# Designing a minibinder against the fatty acid-binding protein DegV

How can a small protein cover greasy side chains while satisfying the polar groups around them? This site on DegV, a fatty acid-binding protein from Chloroflexota, combines leucine-rich helices, an exposed strand edge and scattered charges. The binder has 91 residues with which to meet them. All structures and binding effects here are model predictions, not experimental findings.

Target sequence: MSKIALVTDSTSDLPKKVAEKQGIFVVPLNLHFGDETFIDGIDITSSEFYPKLIDSEFHPSTSQPSVGKFIKTYEEILQTYDSIISIHMSSKLSATHSSAVQAKEQISNDNIRIIDSKNGTLGLGSLVYSVSKLMKKENNLDNLVTETESLVDKSQFYGLCATLEYLAKGGRIGKAQEFVGSLLKLKPILSTTGFDGEIGSVAKVRSFSKGMDYLVNIVENNKIEDLFVVHGGNFESAEKLIEKLEKVIDKKKIIVSEFGPVVGTHLGPGSFGIGFVGSE

Starting binder: QEERRERREEALRRIIRRLEEADKELDKDGDDVVVFKPKPFSPEQMQEIFDNPDDPEAFLNPDDLSPADRLYYALQALLFFAFNFDDDDDQ

Each round mutates the binder that leads so far, called the running best.

## Round 1: I16L/P43S/F81Y

Predicted affinity for the I16L/P43S/F81Y variant goes up. In the binder's first helix, L16 keeps target F179 but trades I173 and L183 for A176. In the second helix, S43 offers a hydroxyl that proline lacks and hydrogen-bonds to target E198. Y81, in the third, only grazes the target. The pose also shifts, so credit cannot be assigned. All three mutations carry forward.

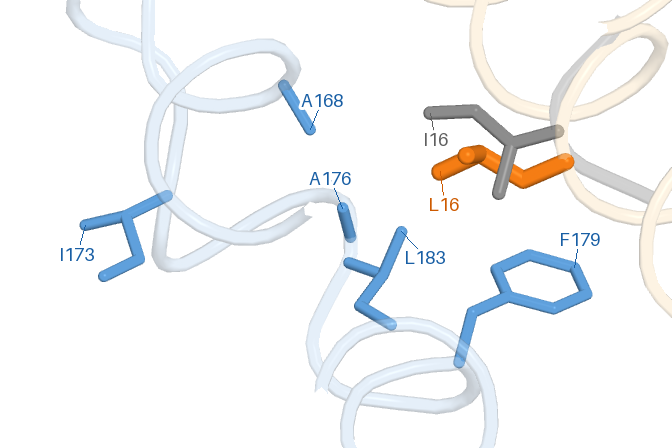
I16L, with the old side chain gray, the new one orange, and target residues including I173, A176 and F179 blue. Throughout, dashed lines are the polar contacts of just the one model drawn; the description keeps to bonds found in a majority of the models.

## Round 2: L75D/F83Q

The predicted verdict on L75D/F83Q is sharply reduced binding. Both positions lie in the third helix. D75 gains a hydrogen bond to target S201 and a salt bridge to K204, but loses leucine's packing on L164 and P188. Q83 gives up target H266 and only brushes L93 and I199. The new polar bonds apparently cannot repay the lost nonpolar contact, and the variant is dropped.

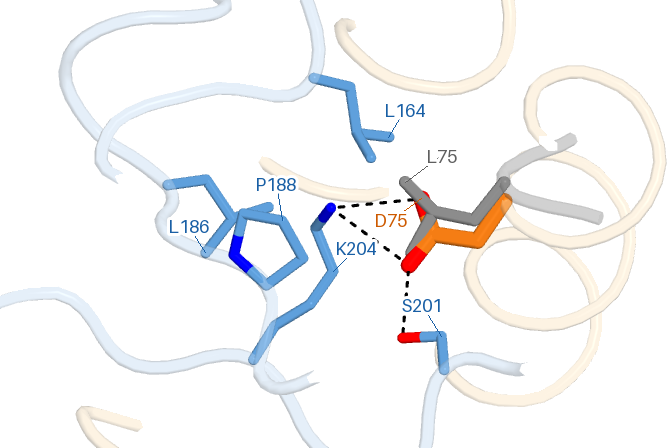
L75D with target L164, P188, S201 and K204.

## Round 3: D32S/Y72R/F83I

The complex formed with the binder bearing D32S/Y72R/F83I is predicted to be looser than with the running best. Loop residue 32 loses its backbone hydrogen bond to target R206 and its contact with K210. In the third helix, R72 leaves target F195, and the smaller I83 reaches L93 but not I199 or H266. Any of these losses could matter, and none of the mutations is kept.

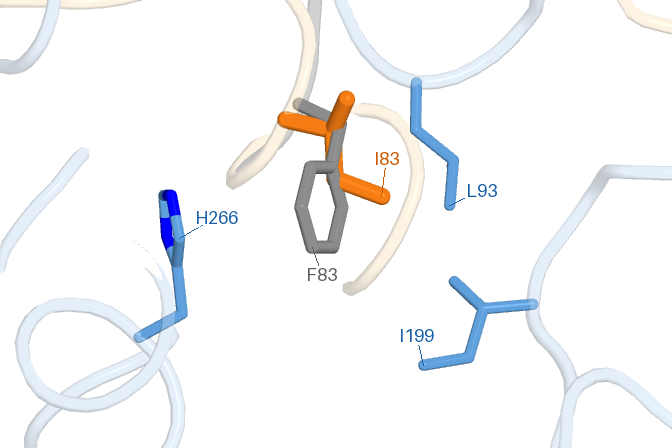
F83I with target L93, I199 and H266.

## Round 4: D32S/F36Y/L78K

Consider D32S/F36Y/L78K, which is predicted to worsen binding greatly and is discarded. No reliable bound arrangement emerges, so only the old contacts offer clues. Binder D32 and F36 bond to the target's backbone, while L78, in the third helix, rests on target L164, L167 and A168. Placing a charge on that nonpolar patch is plausibly costly.

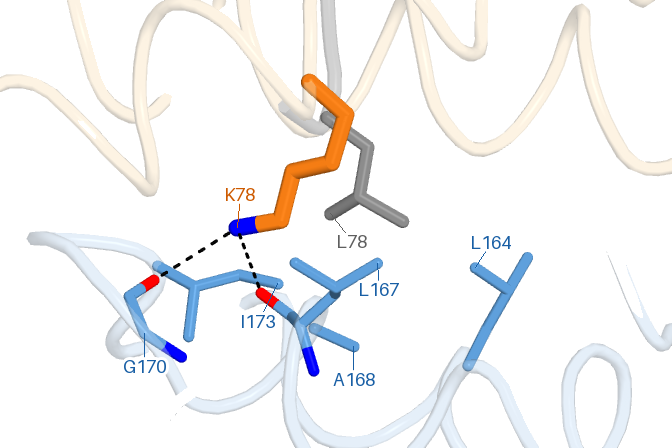
L78K with target L164, L167 and A168.

## Round 5: R5M/D32N/L75V

In comparison to the running best, the binder carrying R5M/D32N/L75V shows a loss of predicted affinity. M5, in the first helix, removes a positive charge near target R172 but makes no lasting contact. N32 loses target R206 and K210, as serine did. V75 stays nonpolar yet seems too short, losing target L164 and scarcely reaching P188 and S201. The running best stands.

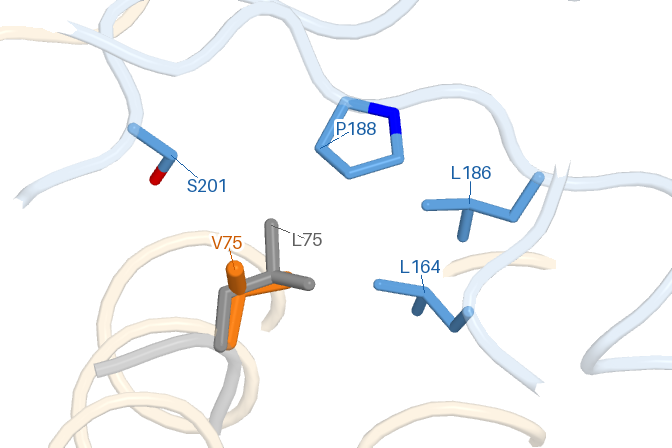
L75V with target L164, P188 and S201.

## Round 6: L75Q/L79I

In the L75Q/L79I variant, the binder's modelled hold on the target is weaker. Polar Q75 retains only target S201. One helical turn away, I79 keeps target I199 and G200 but loses L167 and L190. Isoleucine branches closer to the backbone than leucine, so shape may matter as well as greasiness. Both leucines stay.

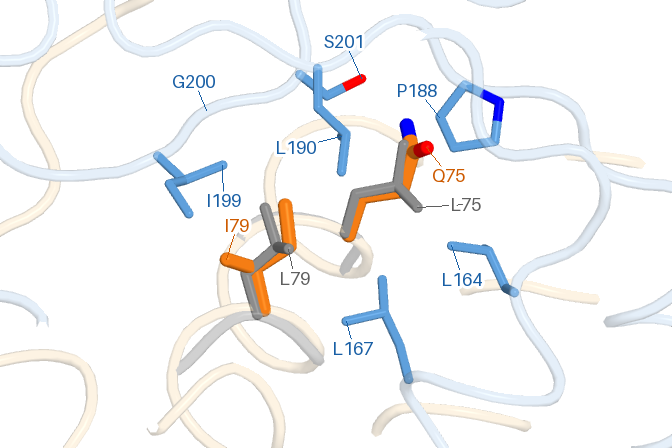
L75Q and L79I with target L164, L167, L190, I199 and S201.

## Round 7: E20Y/A82I

Predicted affinity for the E20Y/A82I variant stays about the same. In the first helix, Y20 exchanges a hydrogen bond to target S182 for ring packing on F179, while still touching S182. In the third, I82 meets target L167 just as alanine does. The extra bulk brings no evident net benefit and is not adopted.

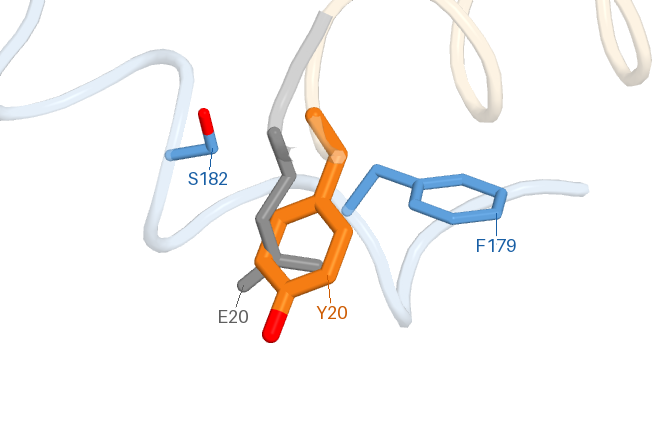
E20Y with target F179 and S182.

## Round 8: L19I/L79K/Y81F

The predicted verdict on L19I/L79K/Y81F is reduced binding. I19, in the first helix, keeps target L164 but loses L186, and F81 remains peripheral. K79 abandons the pocket formed by target L167, L190, I199 and G200, only skimming I199. Lysine's charge suits that pocket poorly and is the likeliest cause. The variant is set aside.

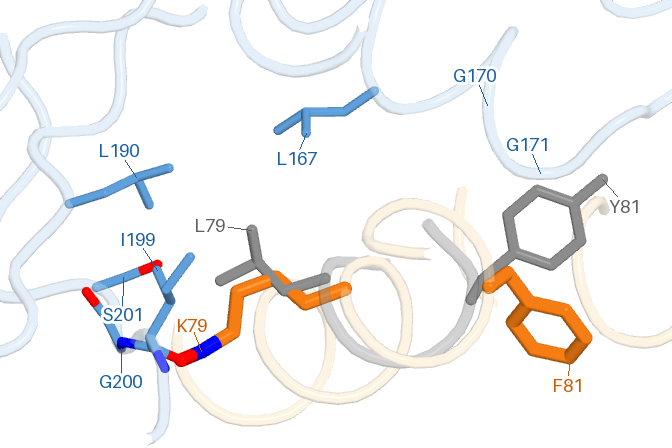
L79K and Y81F with target L167, G170, G171, L190 and I199.

## Round 9: R17H/F36Y/L79A

The complex with the binder bearing R17H/F36Y/L79A is expected to be much looser than with the running best. H17, in the first helix, keeps target F179 but loses arginine's salt bridge to E178. On the binder's strand, Y36 loses target K204 and the backbone hydrogen bond to V202. Little A79 reaches only target I199. Damage in three regions probably adds up, and nothing carries forward.

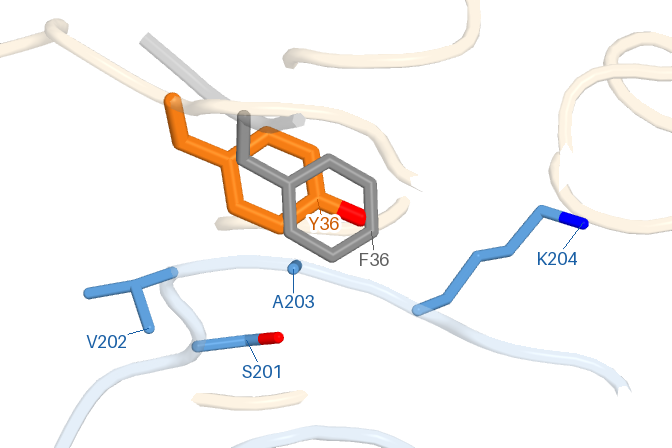
F36Y with target S201, V202, A203 and K204.

## Round 10: V35E/F83W

Consider V35E/F83W, which is predicted to improve binding. On the strand, V35 only grazes target Y214, whereas the longer E35 packs against it, as neighboring binder V33 now does. W83 presents a larger ring to the same target residues as phenylalanine: L93, I199 and H266. Either mutation could supply the gain, and both enter the running best.

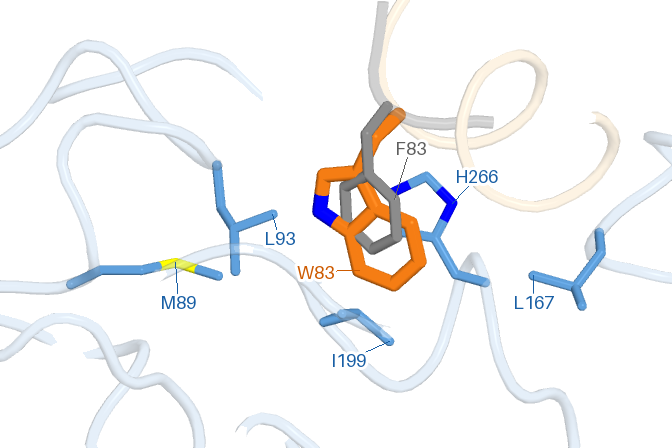
F83W with target L93, I199 and H266.

## Round 11: L75I/L79F

In comparison to the running best, the binder carrying L75I/L79F shows lower predicted affinity. I75 touches target L186 in place of L164, P188 and S201. F79 retains target L167, L190 and I199 but loses G200. Both replacements are hydrophobic, which suggests that leucine's particular shape matters at one or both positions. Neither is retained.

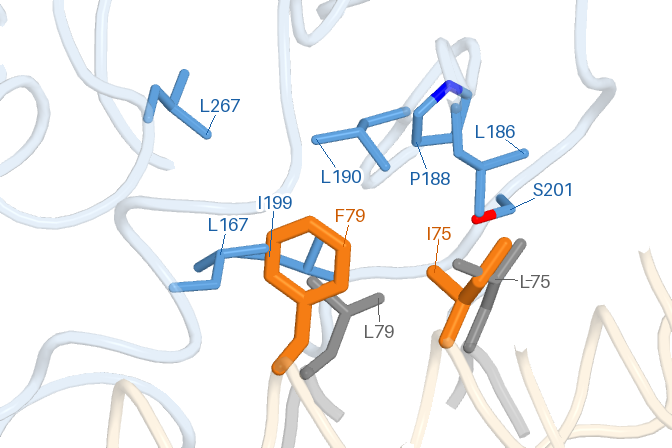
L75I and L79F with target L167, L186, P188, L190 and I199.

## Round 12: L16F/F41Y/L71K

In the L16F/F41Y/L71K variant, the binder's predicted hold is far weaker. The complex cannot be modelled with confidence, and the variant is dropped. In the running best, L16 meets target A176 and F179, loop residue F41 meets F195, and third-helix L71 meets L186 and K204. Crowding at binder position 16, or repulsion between binder K71 and target K204, might be responsible.

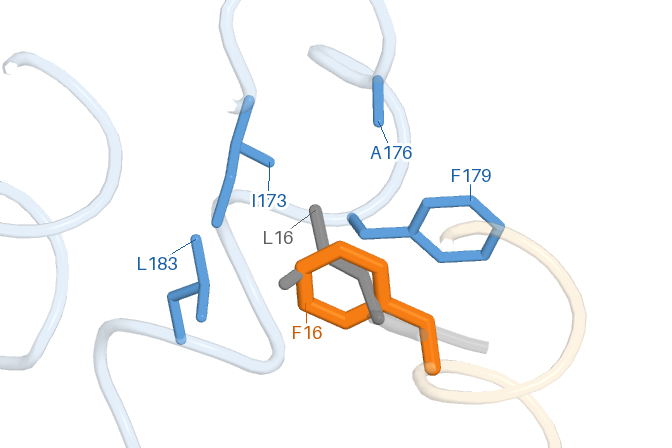
L16F with target I173, A176, F179 and L183.

## Round 13: E20Q/Y72F/N84H

Predicted affinity for the E20Q/Y72F/N84H variant rises. Q20 keeps the hydrogen bond to target S182, and its amide adds one to the backbone of E178, though contact with F179 is lost. F72 keeps target F195 but releases S201. At the end of the third helix, where asparagine has no steady partner, H84 hydrogen-bonds to target E198 and the K92 backbone. These polar links may explain the gain, and all three mutations carry forward.

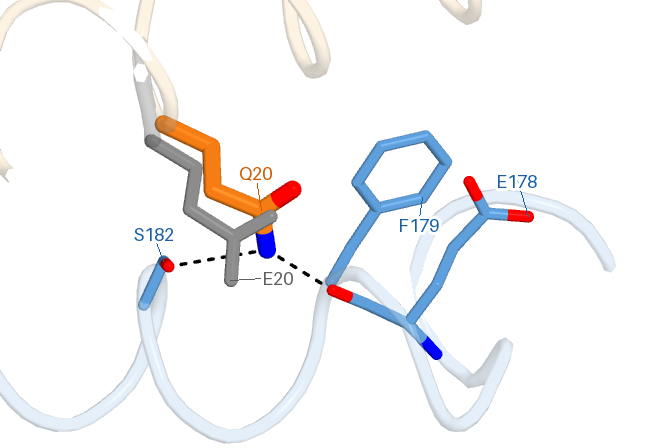
E20Q with target E178, F179 and S182.

## Round 14: L26N/D31P

The predicted verdict on L26N/D31P is essentially unchanged binding. Late in the first helix, leucine and asparagine alike only brush target K204. In the following loop, P31 gains a backbone hydrogen bond to target R206, but binder D27 loses its salt bridge to K185. These changes may cancel, and the running best stands.

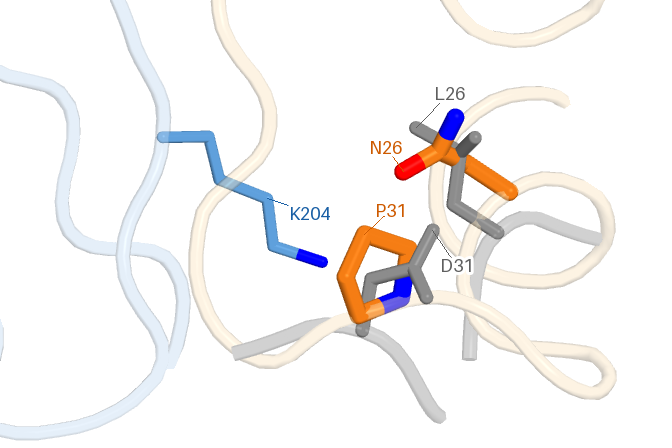
L26N and D31P with target K204.

## Round 15: Q1D/D23N/V34T

The complex with the binder bearing Q1D/D23N/V34T is predicted to be about as tight as with the running best. The terminal residue makes no steady contact in either form. First-helix N23 replaces salt bridges to target K185 and K204 with a hydrogen bond to K204, suggesting that this charge is dispensable. T34 preserves the strand's backbone bond to target K204. The mutations are not adopted.

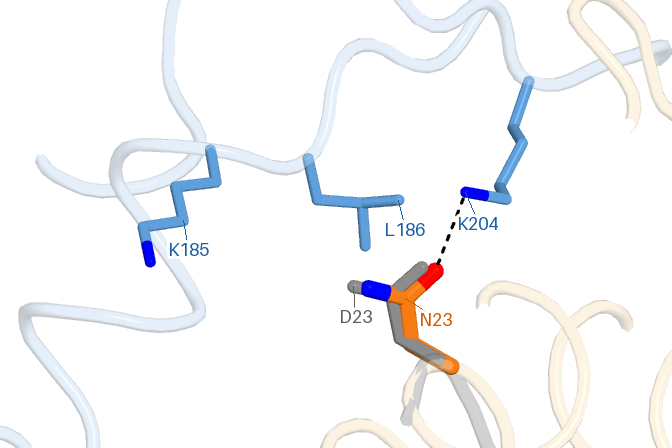
D23N with target K185, L186 and K204.

## Round 16: Q20E/W83F

Consider Q20E/W83F, which is predicted to leave binding about the same. E20 loses glutamine's hydrogen bonds but still touches target S182, and F83 covers target L93, I199 and H266 as tryptophan does. Undoing these two earlier mutations costs little, which hints that V35E, Y72F or N84H contributed more to the gains. The running best keeps Q20 and W83.

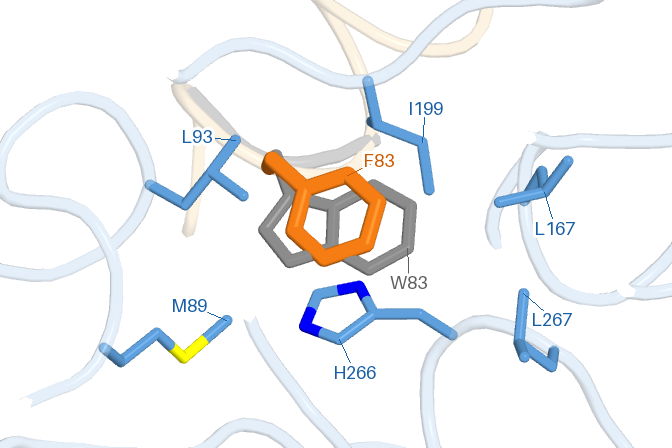
W83F with target L93, I199 and H266.

## What the target asks of a binder

The overall best comes from round 13 and carries I16L/E20Q/V35E/P43S/Y72F/F81Y/F83W/N84H. Its interface is modelled confidently, and its predicted binding is far better than that of the start.

Final binder: QEERRERREEALRRILRRLQEADKELDKDGDDVVEFKPKPFSSEQMQEIFDNPDDPEAFLNPDDLSPADRLFYALQALLFYAWHFDDDDDQ

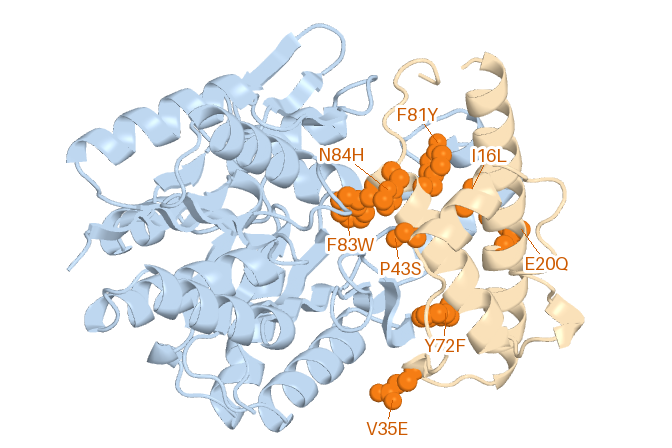
The final complex, with the target pale blue, the binder pale orange and side chains that differ from the start as orange spheres.

Because mutations came in groups, the lessons for individual positions are inferences. The predictions favor a nonpolar face on the binder's third helix: leucines at 71, 75, 78 and 79, covering target L164, L167, L186, P188, L190 and I199. They also favor an aromatic ring at binder 72 against target F195, and phenylalanine or tryptophan at 83 against target L93, I199 and H266.

Along the target's strand edge, the favored binder keeps D32, F36 and backbone pairing with target V202, K204 and R206, while E35 lies on target Y214. Its first helix sets L16 against target F179 and R17 against E178. Hydrogen-bonding side chains at binder 43 and 84 suit target E198, whereas binder positions 20, 23, 26, 31, 34 and 82 tolerate the changes tried.

The predictions disfavor charges on the nonpolar face, smaller side chains at 83 and loss of D32. Every variant that replaces L75 or L79, even with another hydrophobic residue, is predicted to bind less well.